Designing a minibinder against a universal stress protein

How does a small protein hold on to the exposed edge of a beta sheet? The backbone there offers hydrogen bonds to a well-aligned partner, while the surface alongside mixes hydrophobic side chains with charged ones. That was the problem posed by this site on a universal stress protein. Every structure and every judgment of binding here was computed, and none was measured.

The target sequence was: MPTEHRRILVAIDGSHASDRALDEAIGLARLSHAELHIIHVLDDLSISMAFNPYAGYYTGELISQLRQDGAQLLARAAARASAAGAVVQTALYDDLGLPVRERILEIARSWPADLIVMGTHGRRGVDRALLGSCAEGVVRAASVPVLLVRAA

The starting binder, 77 residues long, was: MKFARFLKYGKIGALTIENDENEIELFMNIDDEDDDEEEIEEDDEDDEEEVEKIKEKMKKILEEKYPNLSFLLKYFK

A model of the two together, with the target as the first chain:
């Protein structure tokens, strides 16, 4: 019995670019019959912004809101992928201590992924080589191909 | 409309495809066993001969090292 698996990891954050990256990943997963793993990583900055400097304490309500927003983002992404016929799973990562790029790379190694797909904000035309710091870190360190999608 | 170009970032090859709404970039390690074969930095993107060399190297590596990803050849035409 053949057990061929192709595994596509896509990282999303709710931005227009990540939404377009998700669309591309769904199309590739359908084309290749790949399993799609959709992840969202809360970064240290997002968690740090939950600290309320005027009240002087860390607000659990803001953290819960970030987790719930992430869960809803993933649920909508999974629904889009499933509606398009892709085999999909999702995960939310909210642990501190790792930059987003390192979490993506860790998941890509441990799942493992055959391809990483992510969105990035960048310029078009003559400035087309510009990468964001997260995307650059992933591209430099990944052991598998990386597909970046930029929205205009 | 679709426009494609190929770049080398040290040991990473990049295929860029642009259309009216988005840009898709495929990156893969194109380092081979012969480190002395070619040391092209980021300055040959519009040289037609160098672009074709990078394209063929990326296709070869995709076919040889990433056979499960042959569906990505659609981006190479």
């Amino acid at each position: 019995m053949p057990t061929e698996h192709r595994r596509i990891l896509v990282a999303i954050d709710g931005s227009h670019a990540s939404d377009r990256a998700l669309d591309e990943a769904i199309g590739l997963a359908r084309l290749s019959h790949a399993e799609l793993h959709i992840i969202h990583v809360l970064d240290d900055l997002s968690i740090s912004m939950a600290f309320n400097p005027y009240a002087g304490y860390y607000t659990g309500e803001l953290i819960s809101q970030l987790r719930q927003d992430g869960a809803q983002l993933l649920a909508r992404a999974a629904a889009r992928a499933s509606a398009a016929g892709a085999v999909v799973q999702t995960a939310l990562y909210d642990d501190l201590g790792l930059p987003v790029r390192e979490r993506i790379l860790e998941i890509a190694r441990s799942w493992p992924a055959d391809l990483i797909v992510m969105g990035t904000h960048g310029r078009r035309g003559v400035d087309r080589a510009l990468l964001g710091s997260c995307a650059e870190g992933v591209v430099r360190a990944a052991s598998v191909p990386v597909l970046l999608v930029r929205a205009a | 409309m679709k426009f494609a170009r190929f770049l080398k970032y040290g040991k990473i090859g990049a295929l860029t495809i642009e259309n009216d709404e988005n840009e898709i970039e495929l990156f893969m390690n194109i380092d081979d066993e012969d480190d002395d074969e070619e040391e092209i930095e980021e300055d040959d993107e519009d040289d037609e001969e160098e672009v074709e060399k990078i394209k063929e190297k990326m296709k070869k590596i995709l076919e040889e090292k990433y056979p499960n990803l042959s569906f990505l050849l659609k981006y190479f035409k």

The binder's third strand paired with the target strand running from Val146 to Arg150, and its second helix lay against the target helix bearing Glu24 and Leu28. Each variant made two swaps in the template, the best binder so far, and was compared with it. The starting design was the first template.

The first variant, E25K/Y66S, was predicted to impair binding severely. In the template, binder Glu25 made a backbone hydrogen bond to target Leu148 and a salt bridge to Arg150, while binder Tyr66 rested on target Pro145. The variant had no reliable pose, so one can only infer that lysine repelled the arginine or that serine was too small to cover the proline.

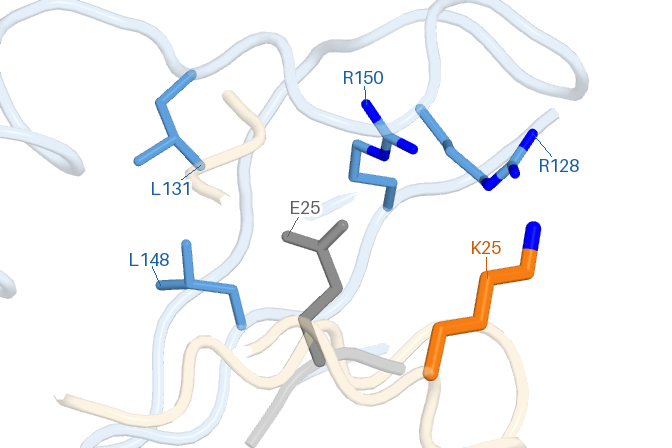
E25K, laid onto the template's pose near target Leu148 and Arg150, with the old side chain gray, the new one orange and target residues blue. These views use one predicted model apiece and draw its polar contacts as dashes; the text counts only contacts that most of the models share.

F27T/L69F scored far below the template. Binder Phe27 had covered target Val139 and Leu148; threonine kept Val139 and hydrogen bonded to the Val146 backbone, but lost Leu148. Phenylalanine at binder position 69 gave up target Pro145, and the binder's helix lost contacts with target Leu28 and Leu31. Hydrophobic packing had thinned in both regions, a likely cause.

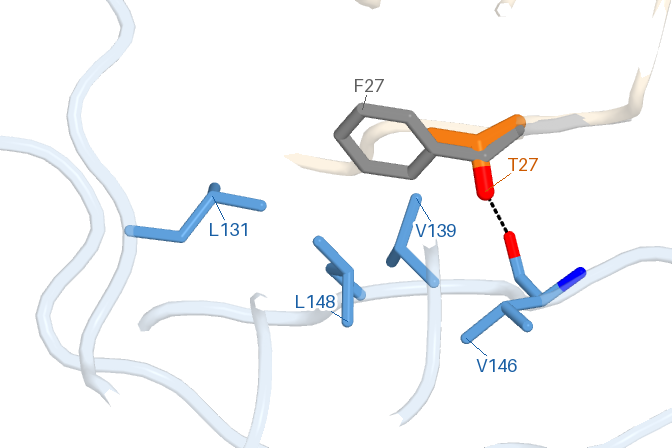
F27T beside target Val139, Val146 and Leu148.

E23P/F71A was predicted to diminish binding. Proline kept the backbone bond that binder Glu23 had made to target Arg150, but could not form its salt bridge. On the binder's helix, Phe71 had spanned target Arg6, Leu28, Leu31 and Ser32, whereas alanine reached only Leu31. Either loss could have mattered.

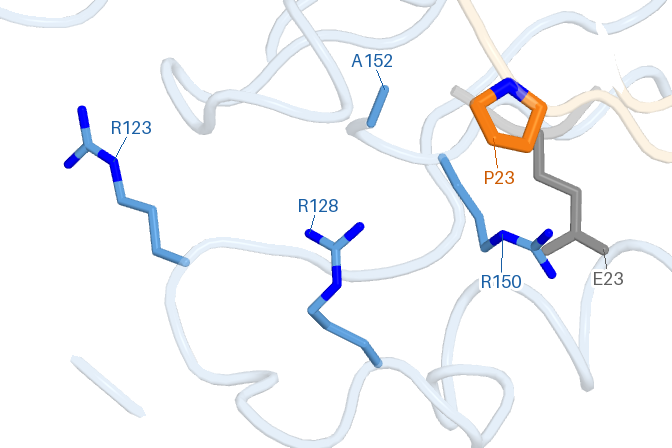
E23P near target Arg150 and Ala152.

For Y9K/E25P, the prediction was a strongly destabilized complex. Binder position 9 had no steady contact before or after. Proline at 25 retained a backbone bond to target Leu148 but lost the Arg150 salt bridge, and the pose shifted, pulling binder Glu21 from target Arg20 and Ala152. Proline has no amide hydrogen and fits poorly within a strand, which may explain the shift.

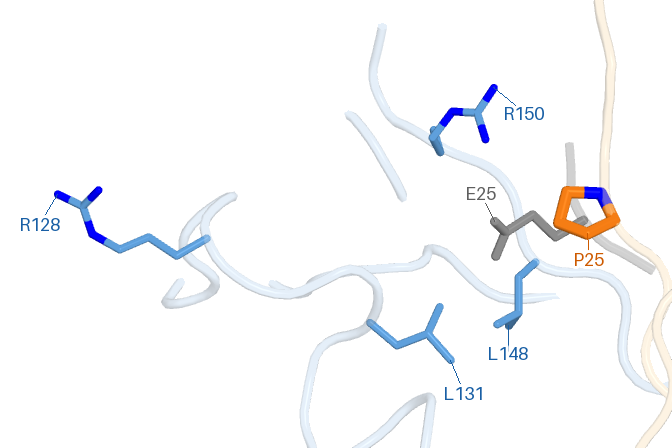
E25P near target Leu148 and Arg150.

I24P/N68D was predicted to impair binding heavily. Proline preserved binder Ile24's contacts with target Glu24 and Leu147 and added Val149, yet the neighboring backbone bonds to target Arg150 and Ala152 disappeared. Aspartate kept binder Asn68's bond to target Arg6 but brought negative charge close to target Glu4. Disturbed pairing and repulsion were both plausible costs.

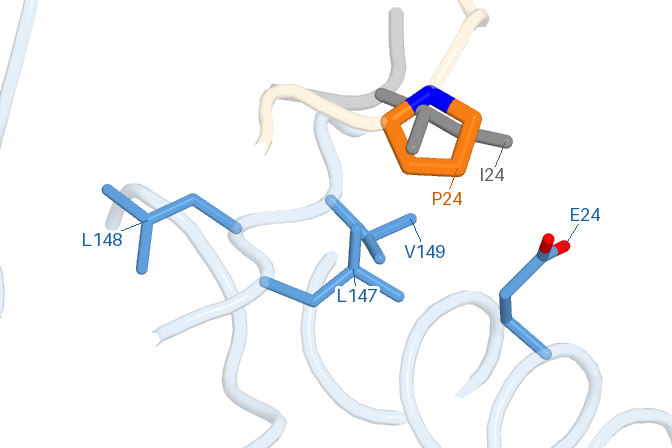
I24P among target Glu24, Leu147 and Val149.

E25D/F27I scored below the template. Aspartate kept the bonds to target Leu148 and Arg150, and isoleucine kept those of the phenylalanine, touching Val139 and Leu148. The contacts did not explain the decline, though smaller side chains may have fitted less snugly.

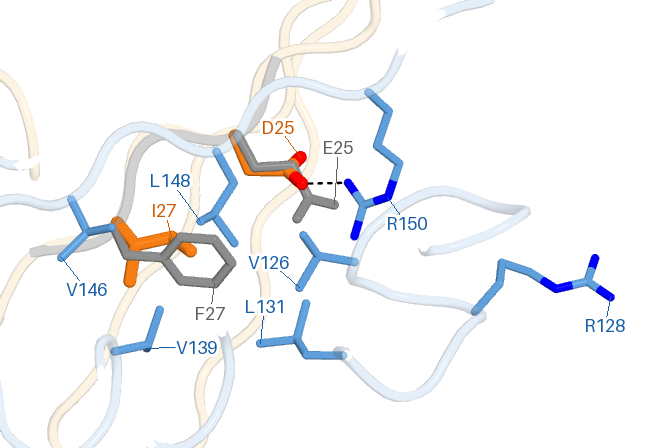
E25D and F27I near target Val139, Leu148 and Arg150.

I24T/N68I was predicted to destabilize the complex. Threonine at binder position 24 touched target Leu147 but no longer Glu24. Isoleucine at 68 traded the hydrogen bond to target Arg6 for packing against Arg6 and Ile8, and binder Phe71 slipped off Arg6 and Leu31. The new packing apparently failed to repay those losses.

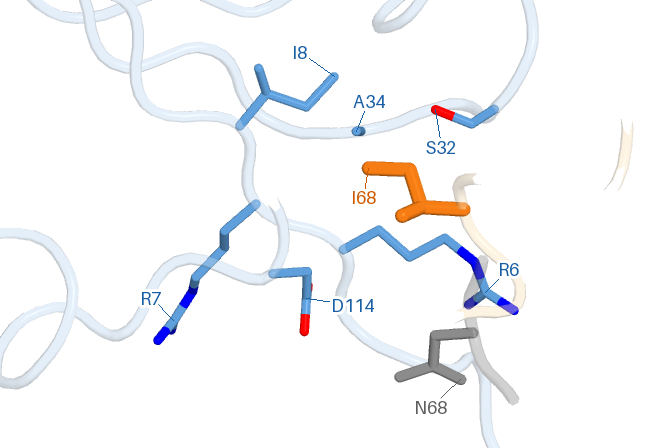
N68I near target Arg6 and Ile8, with the old binder laid onto the new pose.

With E18L/E23L, predicted binding diminished sharply. Binder position 18 had no steady contact as either residue. Position 23, formerly bonded to target Arg150 through backbone and side chain, now had none either, and the binder sat in a different pose. The contacts could not say which swap had moved it.

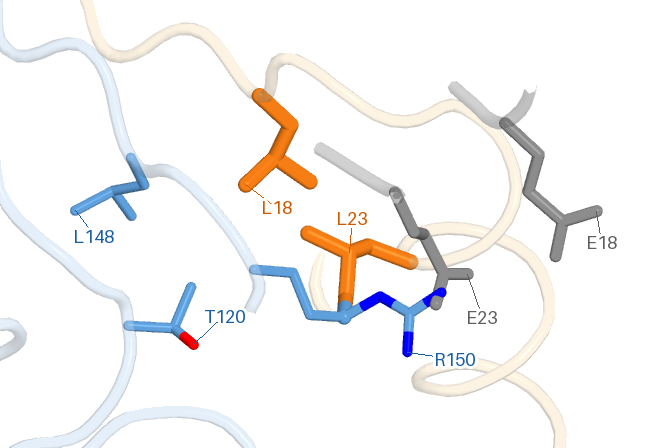
E23L and E18L with target Thr120, Leu148 and Arg150, the old binder laid onto the new pose.

E18K/E45F scored below the template. Neither binder position, one in the second strand and one in a loop, steadily touched the target before or after. Target Leu115 merely passed from binder Leu72 to Leu69, leaving the result unexplained.

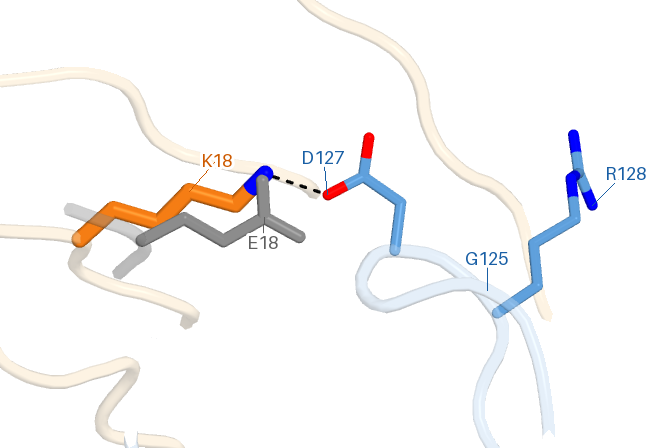
E18K near target Asp127 and Arg128.

E25P/E45I was predicted to destabilize the complex greatly. Binder position 45 remained out of contact. This time proline at 25 lost both the Leu148 backbone bond and the salt bridge, merely leaning on target Arg150. The pose shifted and the backbone bonds to target Arg150 and Ala152 broke, strengthening the suspicion that proline disrupted this strand.

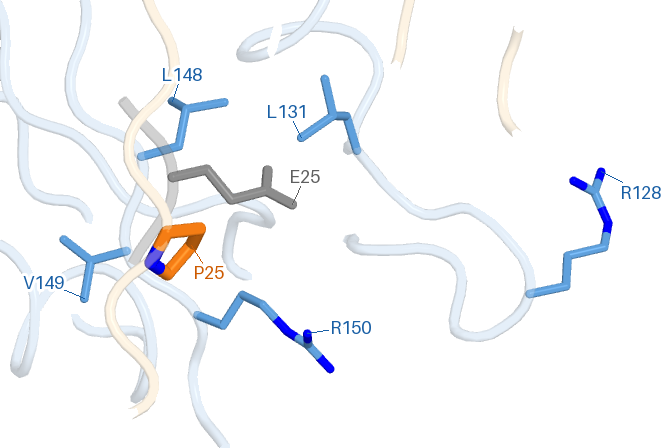
E25P with target Leu148, Val149 and Arg150.

Y9P/F71G was predicted to impair binding. Binder position 9 again made no steady contact, although proline could have strained the first strand. Glycine only grazed the target patch that Phe71 had filled, and binder Tyr75 lost target Leu28. A new salt bridge from binder Lys74 to target Glu24 seemed insufficient compensation.

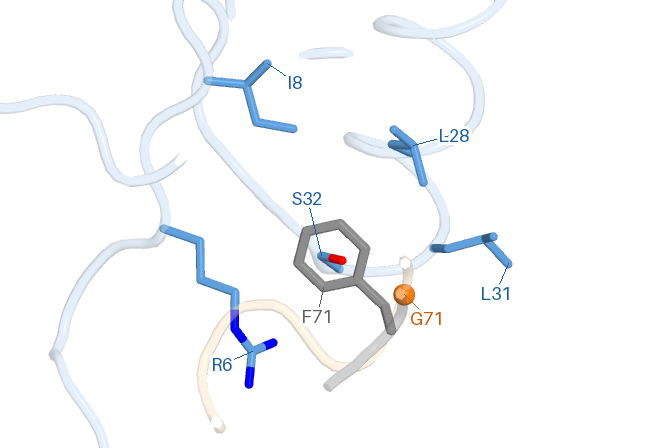
F71G opposite target Arg6, Leu28, Leu31 and Ser32.

R5K/E23L scored about level with the template. Binder position 5 had no steady contact in either form. Leucine at 23 kept the backbone bond and packing with target Arg150, whose long side chain offers nonpolar surface. Salt bridges to target Arg150 and Arg20 vanished, while binder Glu18 gained target Ala152, Ile24 gained Val149, and Glu21 made a backbone hydrogen bond to Arg20. The exchange looked even, and it showed that Leu23 alone need not displace the binder.

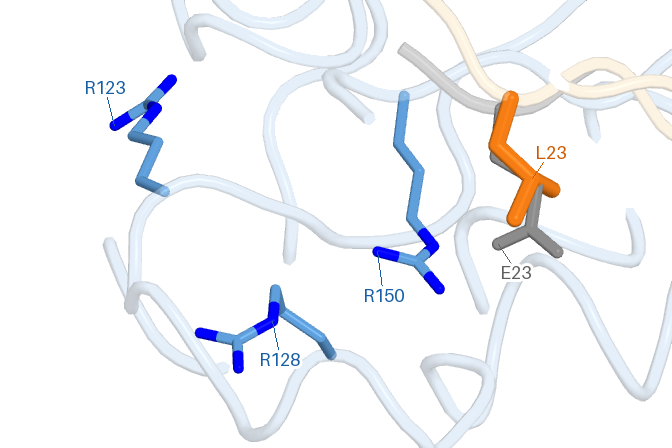
E23L near target Arg128 and Arg150.

F6I/E23L was predicted to improve binding, and it became the template. Leu23 again lay against target Arg150, with the same gains and losses as in the previous variant. Binder position 6, in the first strand, had no steady target contact before or after. Isoleucine favors strands and may have settled the binder's own sheet, but the contacts did not account for the advantage.

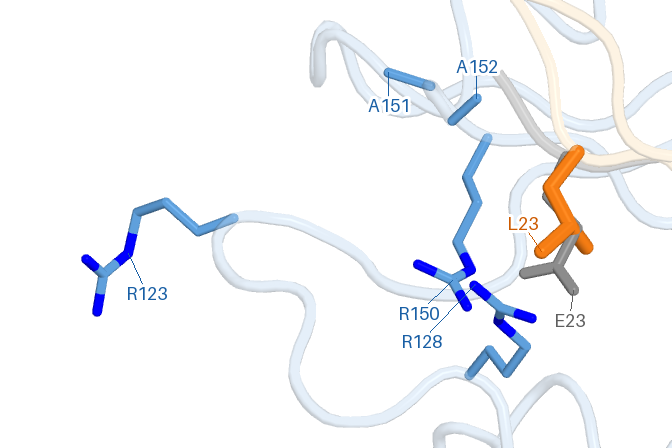
E23L beside target Arg150, Ala151 and Ala152.

A4I/M28F was predicted to boost binding further, and both swaps were carried forward. Binder position 4 stayed clear of the target. Phenylalanine at 28 sat on target Pro145 as methionine had, and aromatic rings often stack well against proline. Binder Asn22 gained target Arg20, although Tyr9 left target Arg140 and Arg5 came near the like-charged Arg150. Better stacking or a firmer sheet could have been responsible, since neither swap was tested alone.

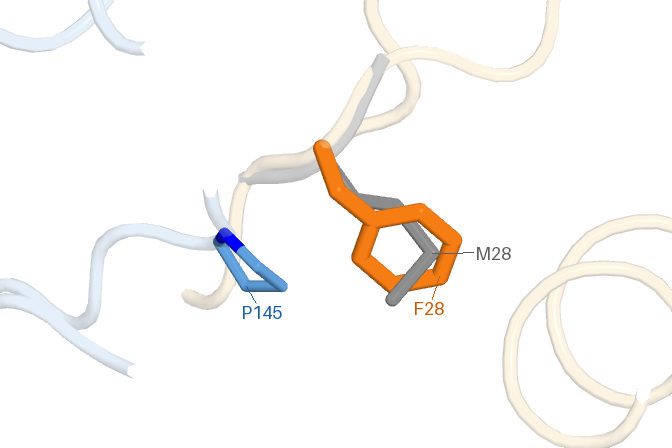
M28F against target Pro145.

L23I/L69V scored below this new template. Both residues kept their predecessors' contacts, with isoleucine adding target Ala152 and valine adding Leu115. However, binder Ile24 lost target Val149 and Tyr75 lost Leu147. Branching closer to the backbone may have nudged these neighbors off the target's strand.

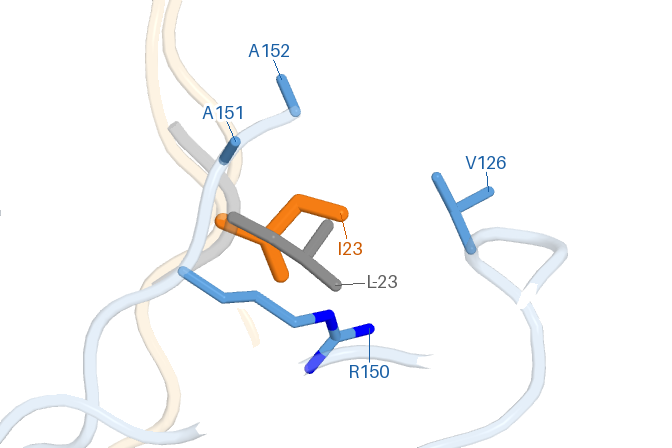
L23I near target Arg150 and Ala152.

E25F/E42F was predicted to diminish binding. Binder Glu25 by now had only its backbone bond to target Leu148. Phenylalanine kept it and added packing on target Thr120, Leu130 and Leu148, while binder loop position 42 made no steady contact either way. The contacts offered no explanation, though removing two acids may have weakened attraction to an arginine-rich surface.

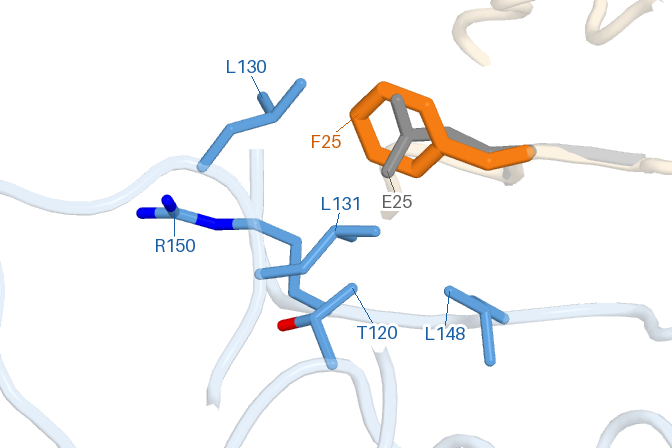
E25F among target Thr120, Leu130 and Leu148.

N19H/L23E left predicted binding essentially unchanged, and the template was retained. Histidine hydrogen bonded to target Glu24, which binder Asn19 had only brushed. Glutamate at 23 restored the salt bridge to target Arg150, but binder Glu18 lost target Ala152 and Glu21 lost its backbone bond to Arg20. Again, gains and losses appeared to balance.

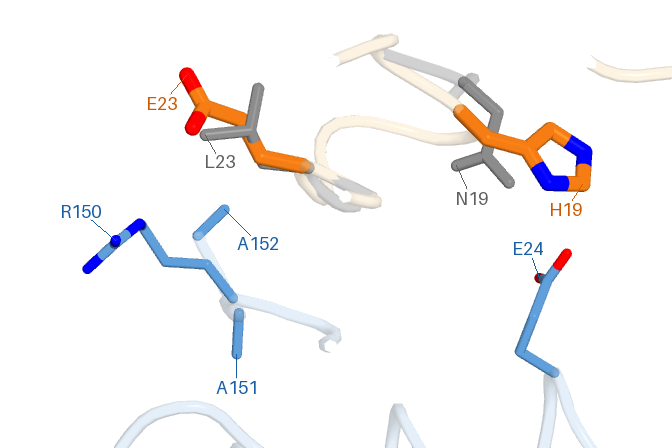
L23E and N19H near target Arg150 and Glu24.

The best design overall thus carried A4I/F6I/E23L/M28F. It scored above the start, and its interface was predicted with confidence.

Its sequence was: MKFIRILKYGKIGALTIENDENLIELFFNIDDEDDDEEEIEEDDEDDEEEVEKIKEKMKKILEEKYPNLSFLLKYFK

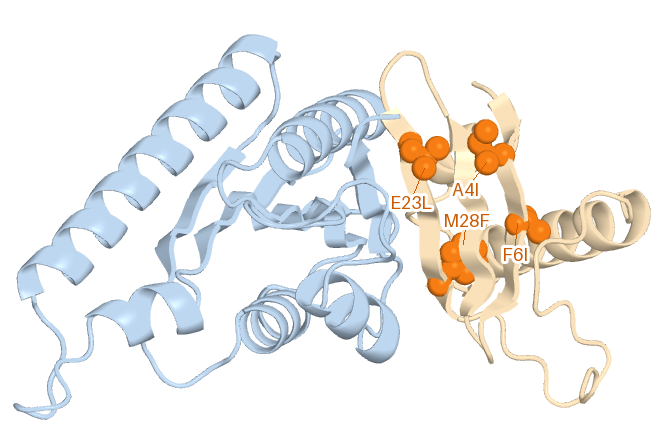
The final complex, with the target pale blue, the binder pale orange and the side chains that differ from the start as orange spheres.

So what did this target want? The predictions favored, first, an unbroken strand, with binder positions 21, 23, 25 and 27 bonded to the backbone of target Ala152, Arg150, Leu148 and Val146. Along it they favored hydrophobic Ile24 and Leu26 over target Leu147, Phe27 over Val139 and Leu148, and Phe28, helped by Tyr66, on Pro145. Binder position 23 accepted leucine or glutamate, while no variant that replaced Glu25 matched its template.

Second, they favored bulky binder side chains in and before the helix: Leu69 by target Pro145, and Phe71, Leu72 and Tyr75 around target Leu28, with polar Asn68 beside target Arg6. Isoleucines at binder positions 4 and 6 accompanied the gains without touching the target. Because swaps came in pairs, the cautions are inferences, but the predictions argued against proline in the pairing strand, lysine facing target Arg150, and smaller residues in place of binder Phe27 or Phe71.